Side-chain swaps in a minibinder against SecB

The surface covered by this 73-residue minibinder comprised an exposed strand edge, neighbouring helices and a proline-rich loop. It belonged to the protein-export protein SecB from Alphaproteobacteria. All structures and outcomes were computed rather than measured, with each effect taken from a comparison of predicted interfaces.

Target sequence: MSESFIHLNQGVQLNISAQYIKDFSFENPRAPTSLKLQHLQPSIKVNVDVEANKIYNNEEIFEVILKIRANAKTLESPLFLADLSYAGIFKLQKIEKTDTKTLLLTECPRLLFPFAREILANTTINGGFPPLVIQPIDFSAMYQQKIQSP

Starting binder: MKYRFNLDLEVEYSREEMELFAAFMRRLRARLRAAGYSEEEIERIARRARRAFAEEMGGNITKVLSIYIEDED

Predicted complex (target, then binder):
């Protein structure tokens, strides 16, 4: 099956040649009691970390890792913890001058996010919780907000 | 070469939607048992129903707590 190329407005074509779970853990420390507590509205802290590493010095091929850590608590006690590292191999074909760092930290995680989101939803379902489906993150907007910070 | 971008977020489930989901799942399982489905079949159907729920209902980002960008060339 041929890999699809994504043409960006910045004159770059982006190819995803591989995707994989690099690391994943799920903890349900109060099971089975947690099954009775799922009706409570938990507080969920979500950390999203995007790490981009160049694989080869003479090629524009990168591993981008989308790490999502979700820590759910109710009444100050842990309910569940999910820690997913979901990765993709990206090849950039530059047609014009482009900001590689911005692409790797915004567009690449945006493309990976739906897959990571499904994994987290499936895992929380299997843990006996309502599915955790994080609404889409606007990586570009949040990145731009930070680089324009006073 | 290594680039990093980090976000800390707060996410919440809708209480009303969680309660509706729990009630729906209870009724679904009861109906399937009455129709003679095995517990294995019921769990497969229930898993599919949970996934359909997830596609329509999701946790909303309610607060952005911090944003961090790091360069390590």
């Amino acid at each position: 099956m041929s890999e699809s190329f994504i043409h960006l407005n910045q004159g770059v074509q982006l190819n995803i040649s591989a995707q994989y779970i690099k690391d994943f853990s799920f903890e349900n420390p109060r099971a089975p009691t947690s099954l009775k507590l799922q009706h409570l509205q938990p507080s969920i802290k979500v950390n999203v970390d995007v790490e981009a590493n160049k694989i080869y010095n003479n090629e524009e091929i990168f591993e981008v890792i989308l790490k999502i850590r979700a820590n759910a608590k109710t009444l100050e006690s842990p309910l569940f913890l999910a820690d997913l590292s979901y990765a993709g191999i990206f090849k950039l074909q530059k047609i014009e001058k482009t900001d590689t760092k911005t692409l790797l930290l915004t567009e690449c995680p945006r493309l990976l996010f739906p897959f990571a989101r499904e994994i987290l939803a499936n895992t929380t379902i299997n843990g006996g919780f309502p599915p955790l489906v994080i609404q889409p993150i606007d990586f570009s907007a949040m990145y731009q907000q930070k680089i324009q910070s006073p | 070469m290594k680039y990093r971008f980090n976000l800390d977020l707060e996410v919440e489930y809708s209480r009303e939607e969680m309660e509706l989901f729990a009630a729906f799942m209870r009724r679904l399982r009861a109906r399937l048992r009455a129709a003679g489905y095995s517990e294995e079949e019921i769990e497969r159907i229930a898993r599919r129903a949970r996934r359909a729920f997830a596609e329509e209902m999701g946790g909303n980002i309610t607060k952005v707590l911090s944003i961090y960008i790091e360069d390590e060339d």

In the starting model, the binder's first strand paired with the target strand from Ile44 to Lys54. Its helices and loops lay against the target loop around Pro130, and its second strand reached the target helix carrying Met142. Each mutant was made from the running best and compared with it, and only improvements were carried forward.

The predicted effect of swapping methionine 1 to glutamine, leucine 7 to glutamate and tyrosine 13 to tryptophan was weaker modelled binding. The mutant could not be placed reliably on SecB. Binder Leu7 had rested on target Phe139 and Met142, and binder Tyr13 had hydrogen-bonded to the target backbone at Pro130 and Leu132. A buried charge or an oversized ring could have been responsible.

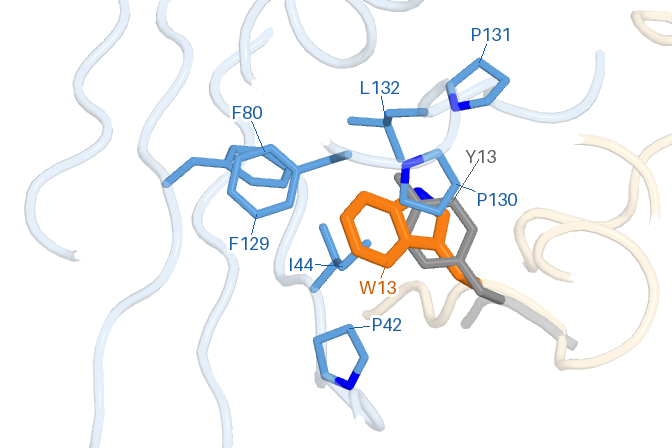
Tyrosine 13 to tryptophan near target Pro42, Ile44, Pro130 and Leu132, with the old side chain gray, the new one orange and target residues blue. Only one of the repeated predictions is pictured each time, with dashes for its possible hydrogen bonds; the description keeps to bonds found in a majority of the models.

Swapping phenylalanine 5 to leucine left an about equally good predicted binder and was not kept. Leucine held the backbone hydrogen bond to target Val50 and the contact with Leu105, but no longer reached Phe139, Met142 or Tyr143. The ring's extra reach seemed dispensable.

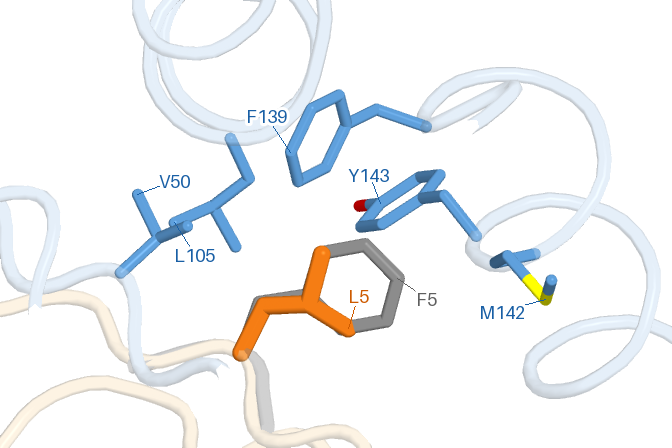
Phenylalanine 5 to leucine beside target Val50, Leu105 and Phe139.

Once leucine 9 to methionine and glutamate 10 to serine were introduced, predicted binding became weaker. No dependable arrangement of the complex emerged. Binder Leu9 had paired with target Val46 and touched Ile137, whereas binder Glu10 had only grazed the target strand. That suggested disturbed packing at position 9, though the swaps were not separated.

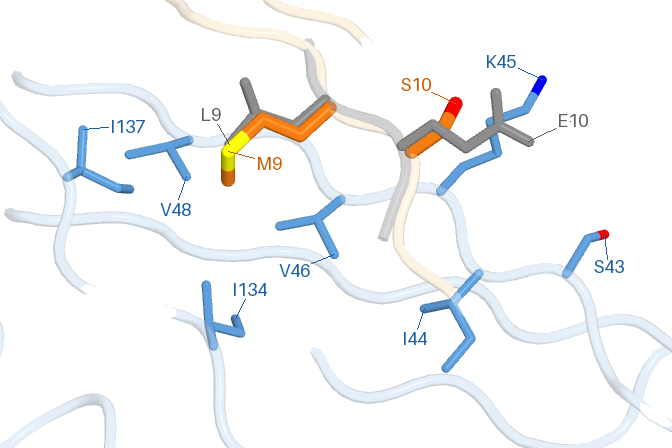
Leucine 9 to methionine and glutamate 10 to serine near target Lys45, Val46 and Ile137.

The predicted effect of arginine 47 to serine was that binding got neither stronger nor weaker. The short serine lost a hydrogen bond to target Asn126 and found no lasting replacement, so that bond probably contributed little.

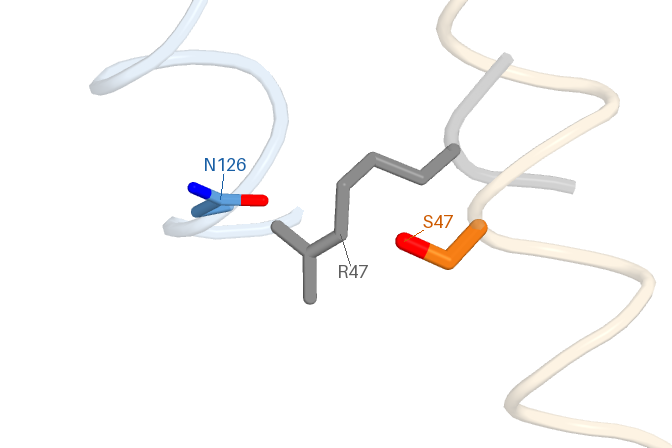
Arginine 47 to serine beside target Asn126.

Swapping asparagine 60 to lysine left a stronger predicted binder, which became the running best. Asparagine had hardly reached target Gln135, while the longer lysine lay against it. Binder Arg50 also gained a salt bridge to target Glu118, and binder Arg51 lost its hydrogen bond to target Asn122, so the benefit may have involved a wider resettling.

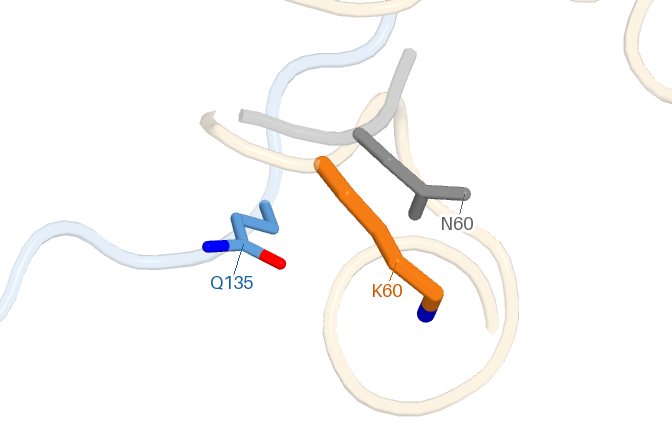
Asparagine 60 to lysine beside target Gln135.

With valine 11 to isoleucine introduced, modelled binding became neither tighter nor weaker, and valine stayed. Both of these branched, strand-favoring residues paired with target Ile44 and packed against Ile44 and Val46, although isoleucine lost a contact with target Ile134.

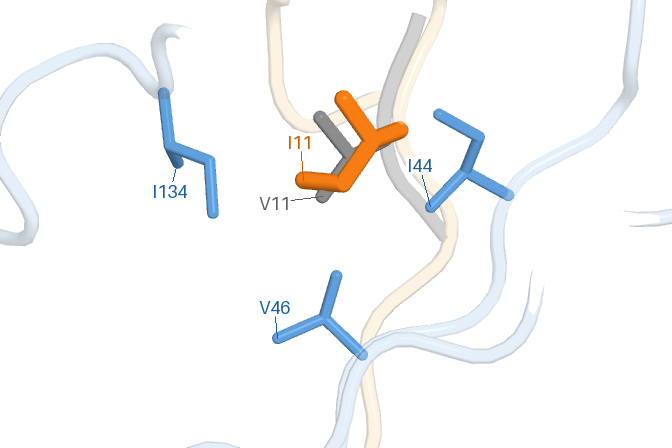
Valine 11 to isoleucine among target Ile44, Val46 and Ile134.

The effect of arginine 51 to tyrosine, methionine 57 to leucine and aspartate 71 to glutamate was expected to be far weaker binding. Binder position 51 traded target Pro114 for Glu118, Ala121, Asn122 and Ile125, and position 57 still made no steady contact. Binder Glu71 formed a salt bridge with target Lys101, while binder Arg50 lost its own with target Glu118. These exchanges did not explain so large a drop.

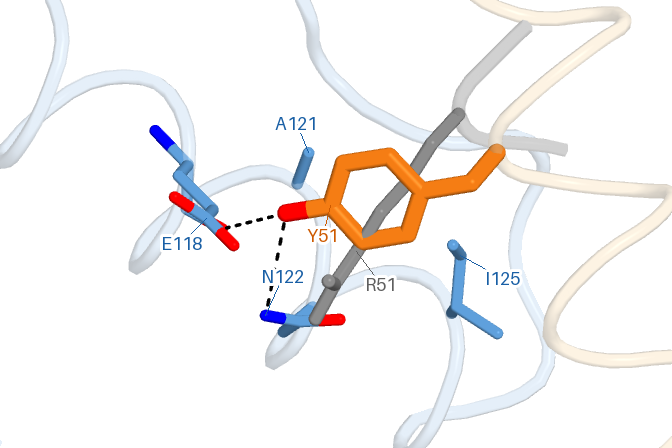
Arginine 51 to tyrosine near target Glu118, Asn122 and Ile125, with the old binder laid onto the new pose.

Swapping arginine 50 to leucine, alanine 54 to isoleucine and aspartate 71 to glutamate left a far weaker predicted binder. Its position on SecB was uncertain. Leucine could not replace the salt bridge to target Glu118, and isoleucine added bulk where alanine had met target Arg117, but no swap could be singled out.

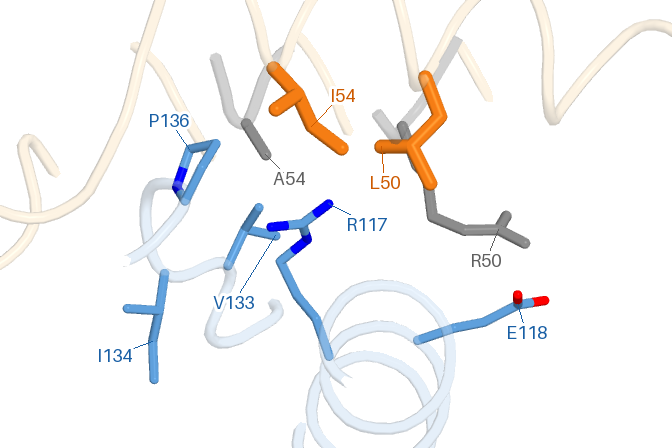
Arginine 50 to leucine and alanine 54 to isoleucine near target Arg117 and Glu118, with the mutant laid onto the earlier pose.

Once tyrosine 3 to phenylalanine, asparagine 6 to aspartate and lysine 60 to arginine were introduced, predicted binding weakened. Binder Phe3 kept the ring's contacts with target Lys101, Leu104 and Leu105. However, binder Asp6 put a negative charge beside target Asp49, where asparagine had made a hydrogen bond, and binder Arg60 only brushed target Gln135. Repulsion and lost packing were both plausible causes.

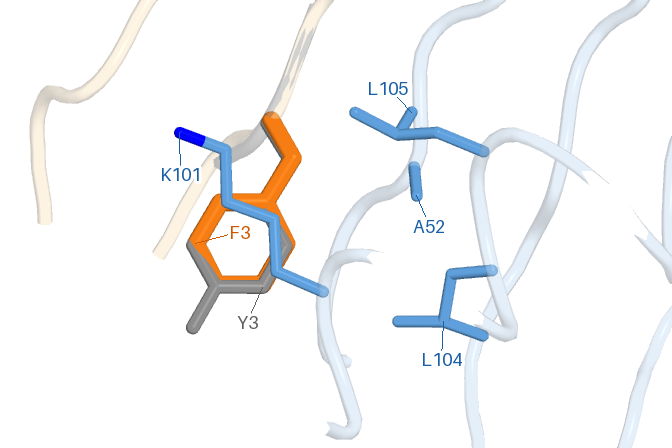
Tyrosine 3 to phenylalanine beside target Ala52, Lys101, Leu104 and Leu105.

The effect of phenylalanine 21 to tyrosine was predicted to be stronger binding, and the swap joined Lys60 in the running best. Phenylalanine had made no steady contact, whereas tyrosine hydrogen-bonded to target Gln38 and leaned on Pro130. The added hydroxyl presumably suited this partly polar spot. Binder Arg50 also shifted from target Glu118 to the backbone of Ile125.

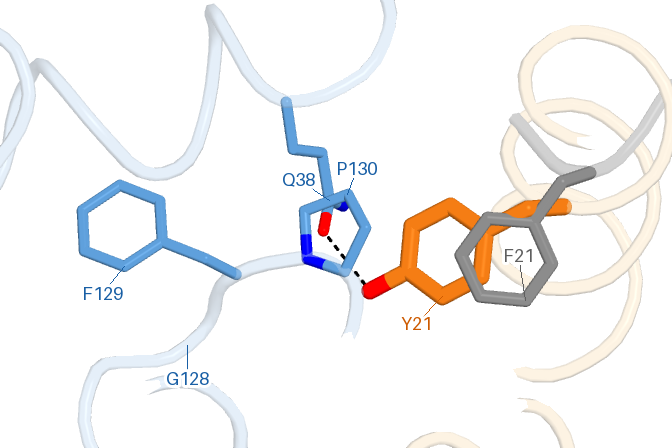
Phenylalanine 21 to tyrosine near target Gln38 and Pro130, with the old binder laid onto the new pose.

Swapping lysine 2 to arginine, phenylalanine 5 to leucine and valine 11 to isoleucine left a weaker predicted binder. Arginine preserved the salt bridge to target Glu51, but leucine fell short of the target helix around Met142 and isoleucine stopped packing against target Ile44. Binder Tyr21 lost its bond to target Gln38, and binder Tyr13 and Phe53 came off target Pro131. Small losses may have added up.

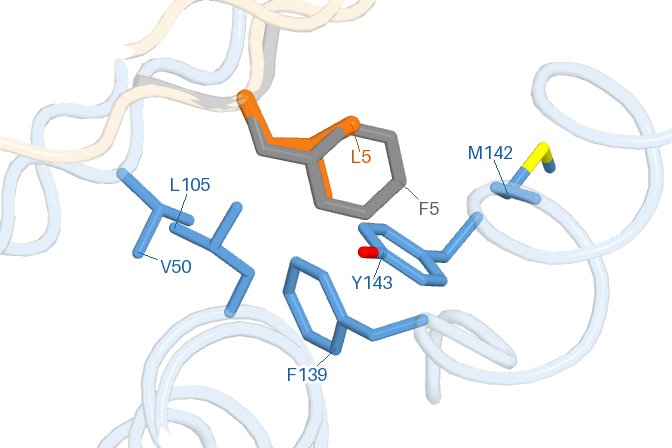
Phenylalanine 5 to leucine near target Leu105, Met142 and Tyr143.

Once only lysine 2 to arginine and phenylalanine 5 to leucine were introduced, computed binding was about unchanged, and neither was kept. Arginine added a hydrogen bond to target Asn53, and leucine again held on to target Leu105. This implicated binder Ile11 in the previous mutant's decline, at least in that combination.

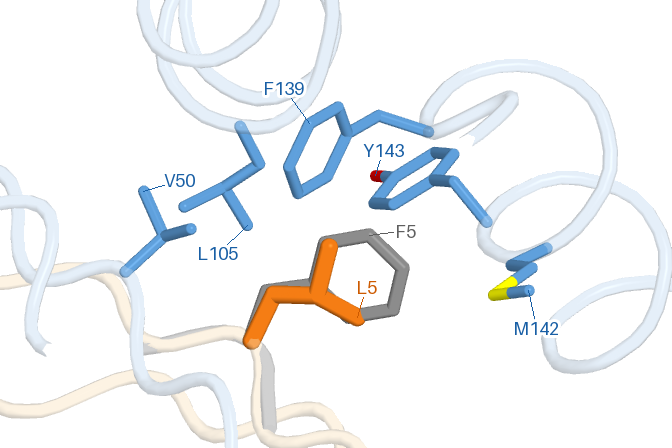
Phenylalanine 5 to leucine with target Val50, Leu105 and Met142.

The effect of lysine 2 to arginine with valine 11 to isoleucine was computed to be weaker binding. Both positions kept their contacts, but binder Tyr21 left target Gln38 and Pro130, and binder Tyr13 left target Pro131, as binder Met18 and Glu19 gained contacts on that target loop. The cost seemed to arise away from the swapped residues.

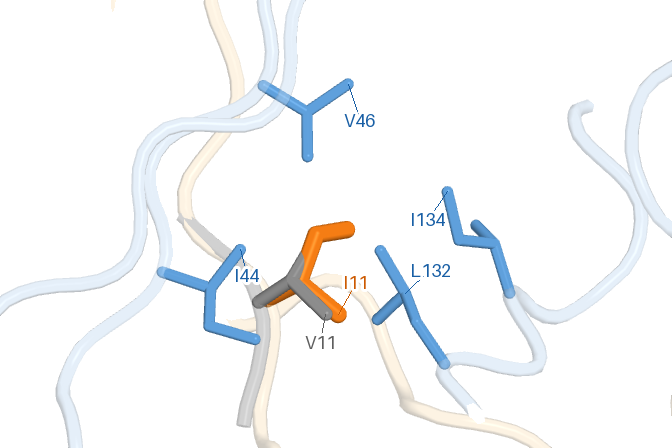
Valine 11 to isoleucine near target Ile44, Val46, Leu132 and Ile134.

Swapping leucine 7 to isoleucine left an about equally good binder in the prediction, so leucine stayed. A backbone hydrogen bond to target Asn47 disappeared, but pairing with Val48 and packing against Phe139 and Met142 survived. Either hydrophobic shape apparently fitted.

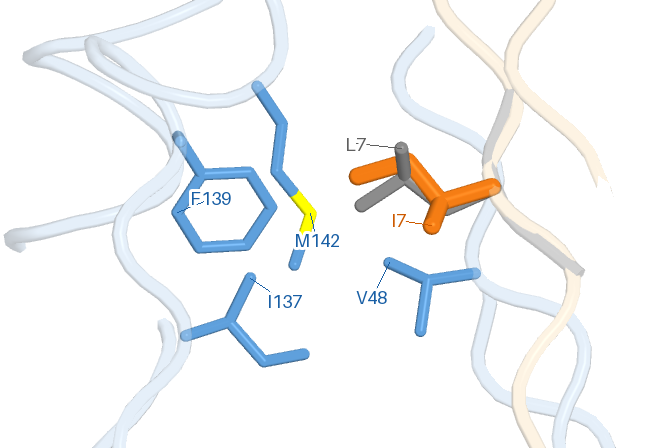
Leucine 7 to isoleucine among target Val48, Phe139 and Met142.

Once phenylalanine 5 to leucine, valine 11 to isoleucine and glycine 58 to threonine were introduced, predicted binding became tighter, and all three entered the running best. Glycine had only skimmed target Val133, while threonine packed against Gln135. Leucine retained target Leu105, and isoleucine retained Ile44 and Val46. Threonine was a plausible source of the gain but was never tested alone. Binder Tyr21 again lost its bond to target Gln38, so that loss alone did not seem to account for the earlier declines.

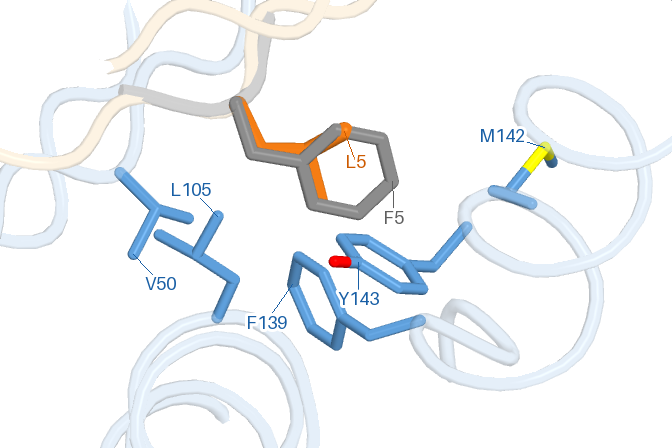
Phenylalanine 5 to leucine beside target Leu105, Phe139 and Tyr143.

The effect of leucine 7 to glutamate alone was expected to be far weaker binding. No trustworthy bound position was found. Leucine had sat among target Val48, Phe139 and Met142, where a carboxylate would probably shed water without gaining a polar partner. This fitted both the tolerance of isoleucine and the decline of the first mutant.

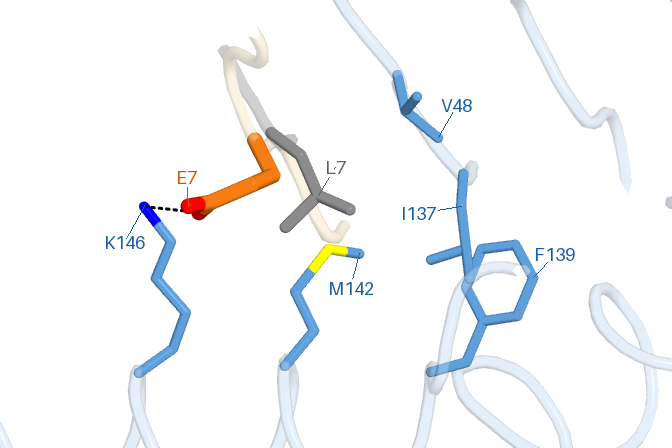
Leucine 7 to glutamate among target Val48, Ile137, Phe139 and Met142.

Swapping aspartate 8 to histidine, methionine 18 to glutamine and isoleucine 61 to methionine left a far weaker predicted binder. Aspartate had hydrogen-bonded to target Asn47, methionine had covered target His39 and Pro130, and isoleucine had lain against target Gln135. The new complex was too uncertain to show which change mattered.

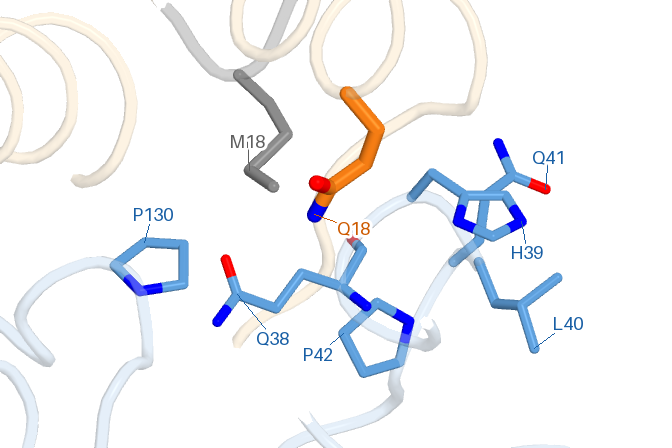
Methionine 18 to glutamine near target His39, Gln41 and Pro130.

Once methionine 18 to leucine and glycine 59 to alanine were introduced, modelled binding became tighter, and both were carried forward. Leucine kept target Pro130 and exchanged His39 for Gln41, while alanine preserved the backbone hydrogen bonds to target Val133 and Gln135. Binder Tyr21 regained target Gln38, and binder Ile11 and Ala22 reached target Ile134 and His39, respectively. Better packing, a stiffer binder loop or both could have helped.

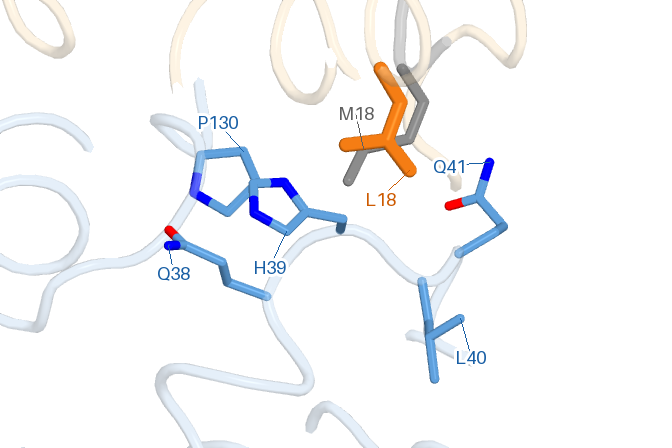
Methionine 18 to leucine near target Gln38, His39, Gln41 and Pro130.

The effect of methionine 1 to serine with leucine 7 to isoleucine was that predicted binding got neither stronger nor weaker, and the running best stood. Serine kept the backbone hydrogen bond to target Lys54, which needed no particular side chain. Isoleucine still covered target Phe139 and Met142, despite losing the bond to Asn47 and the packing against Val48.

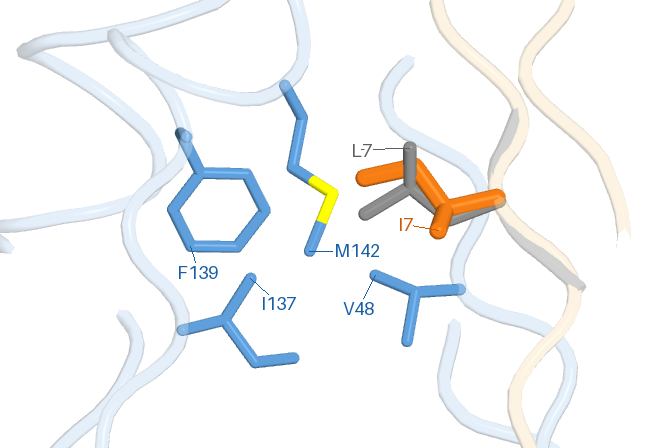
Leucine 7 to isoleucine beside target Val48, Ile137, Phe139 and Met142.

The best design overall carried the new residues Leu5, Ile11, Leu18, Tyr21, Thr58, Ala59 and Lys60. It was predicted to bind far better than the start, with a confidently modelled interface.

Final binder: MKYRLNLDLEIEYSREELELYAAFMRRLRARLRAAGYSEEEIERIARRARRAFAEEMTAKITKVLSIYIEDED

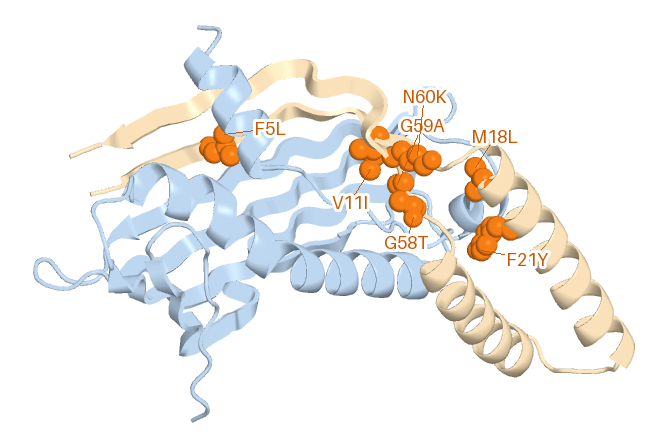
The whole final complex, with the target pale blue, the binder pale orange and side chains that differ from the start as orange spheres.

The predictions favored a binder strand paired along the target's exposed edge, with hydrophobic side chains at binder positions 3, 5, 7, 9 and 11. Position 7 took leucine or isoleucine, position 5 did not need a ring, and isoleucine at 11 depended on the accompanying swaps. On the strand's polar face, the best design kept positive residues at 2 and 4 opposite target Glu51 and Asp49, with neutral asparagine at 6.

Around target Pro130, the favored binder kept Tyr13 and added Leu18 and Tyr21. Beside target Gln135 it had Thr58, a small, backbone-bonded Ala59 and Lys60. Only Tyr21 and Lys60 were predicted to help as single swaps. The clearest thing to avoid was a negative charge at binder position 7. Combined swaps also argued, less directly, against aspartate at 6, methionine at 9, tryptophan at 13, glutamine at 18 and bulky hydrophobic replacements at 50, 51 and 54.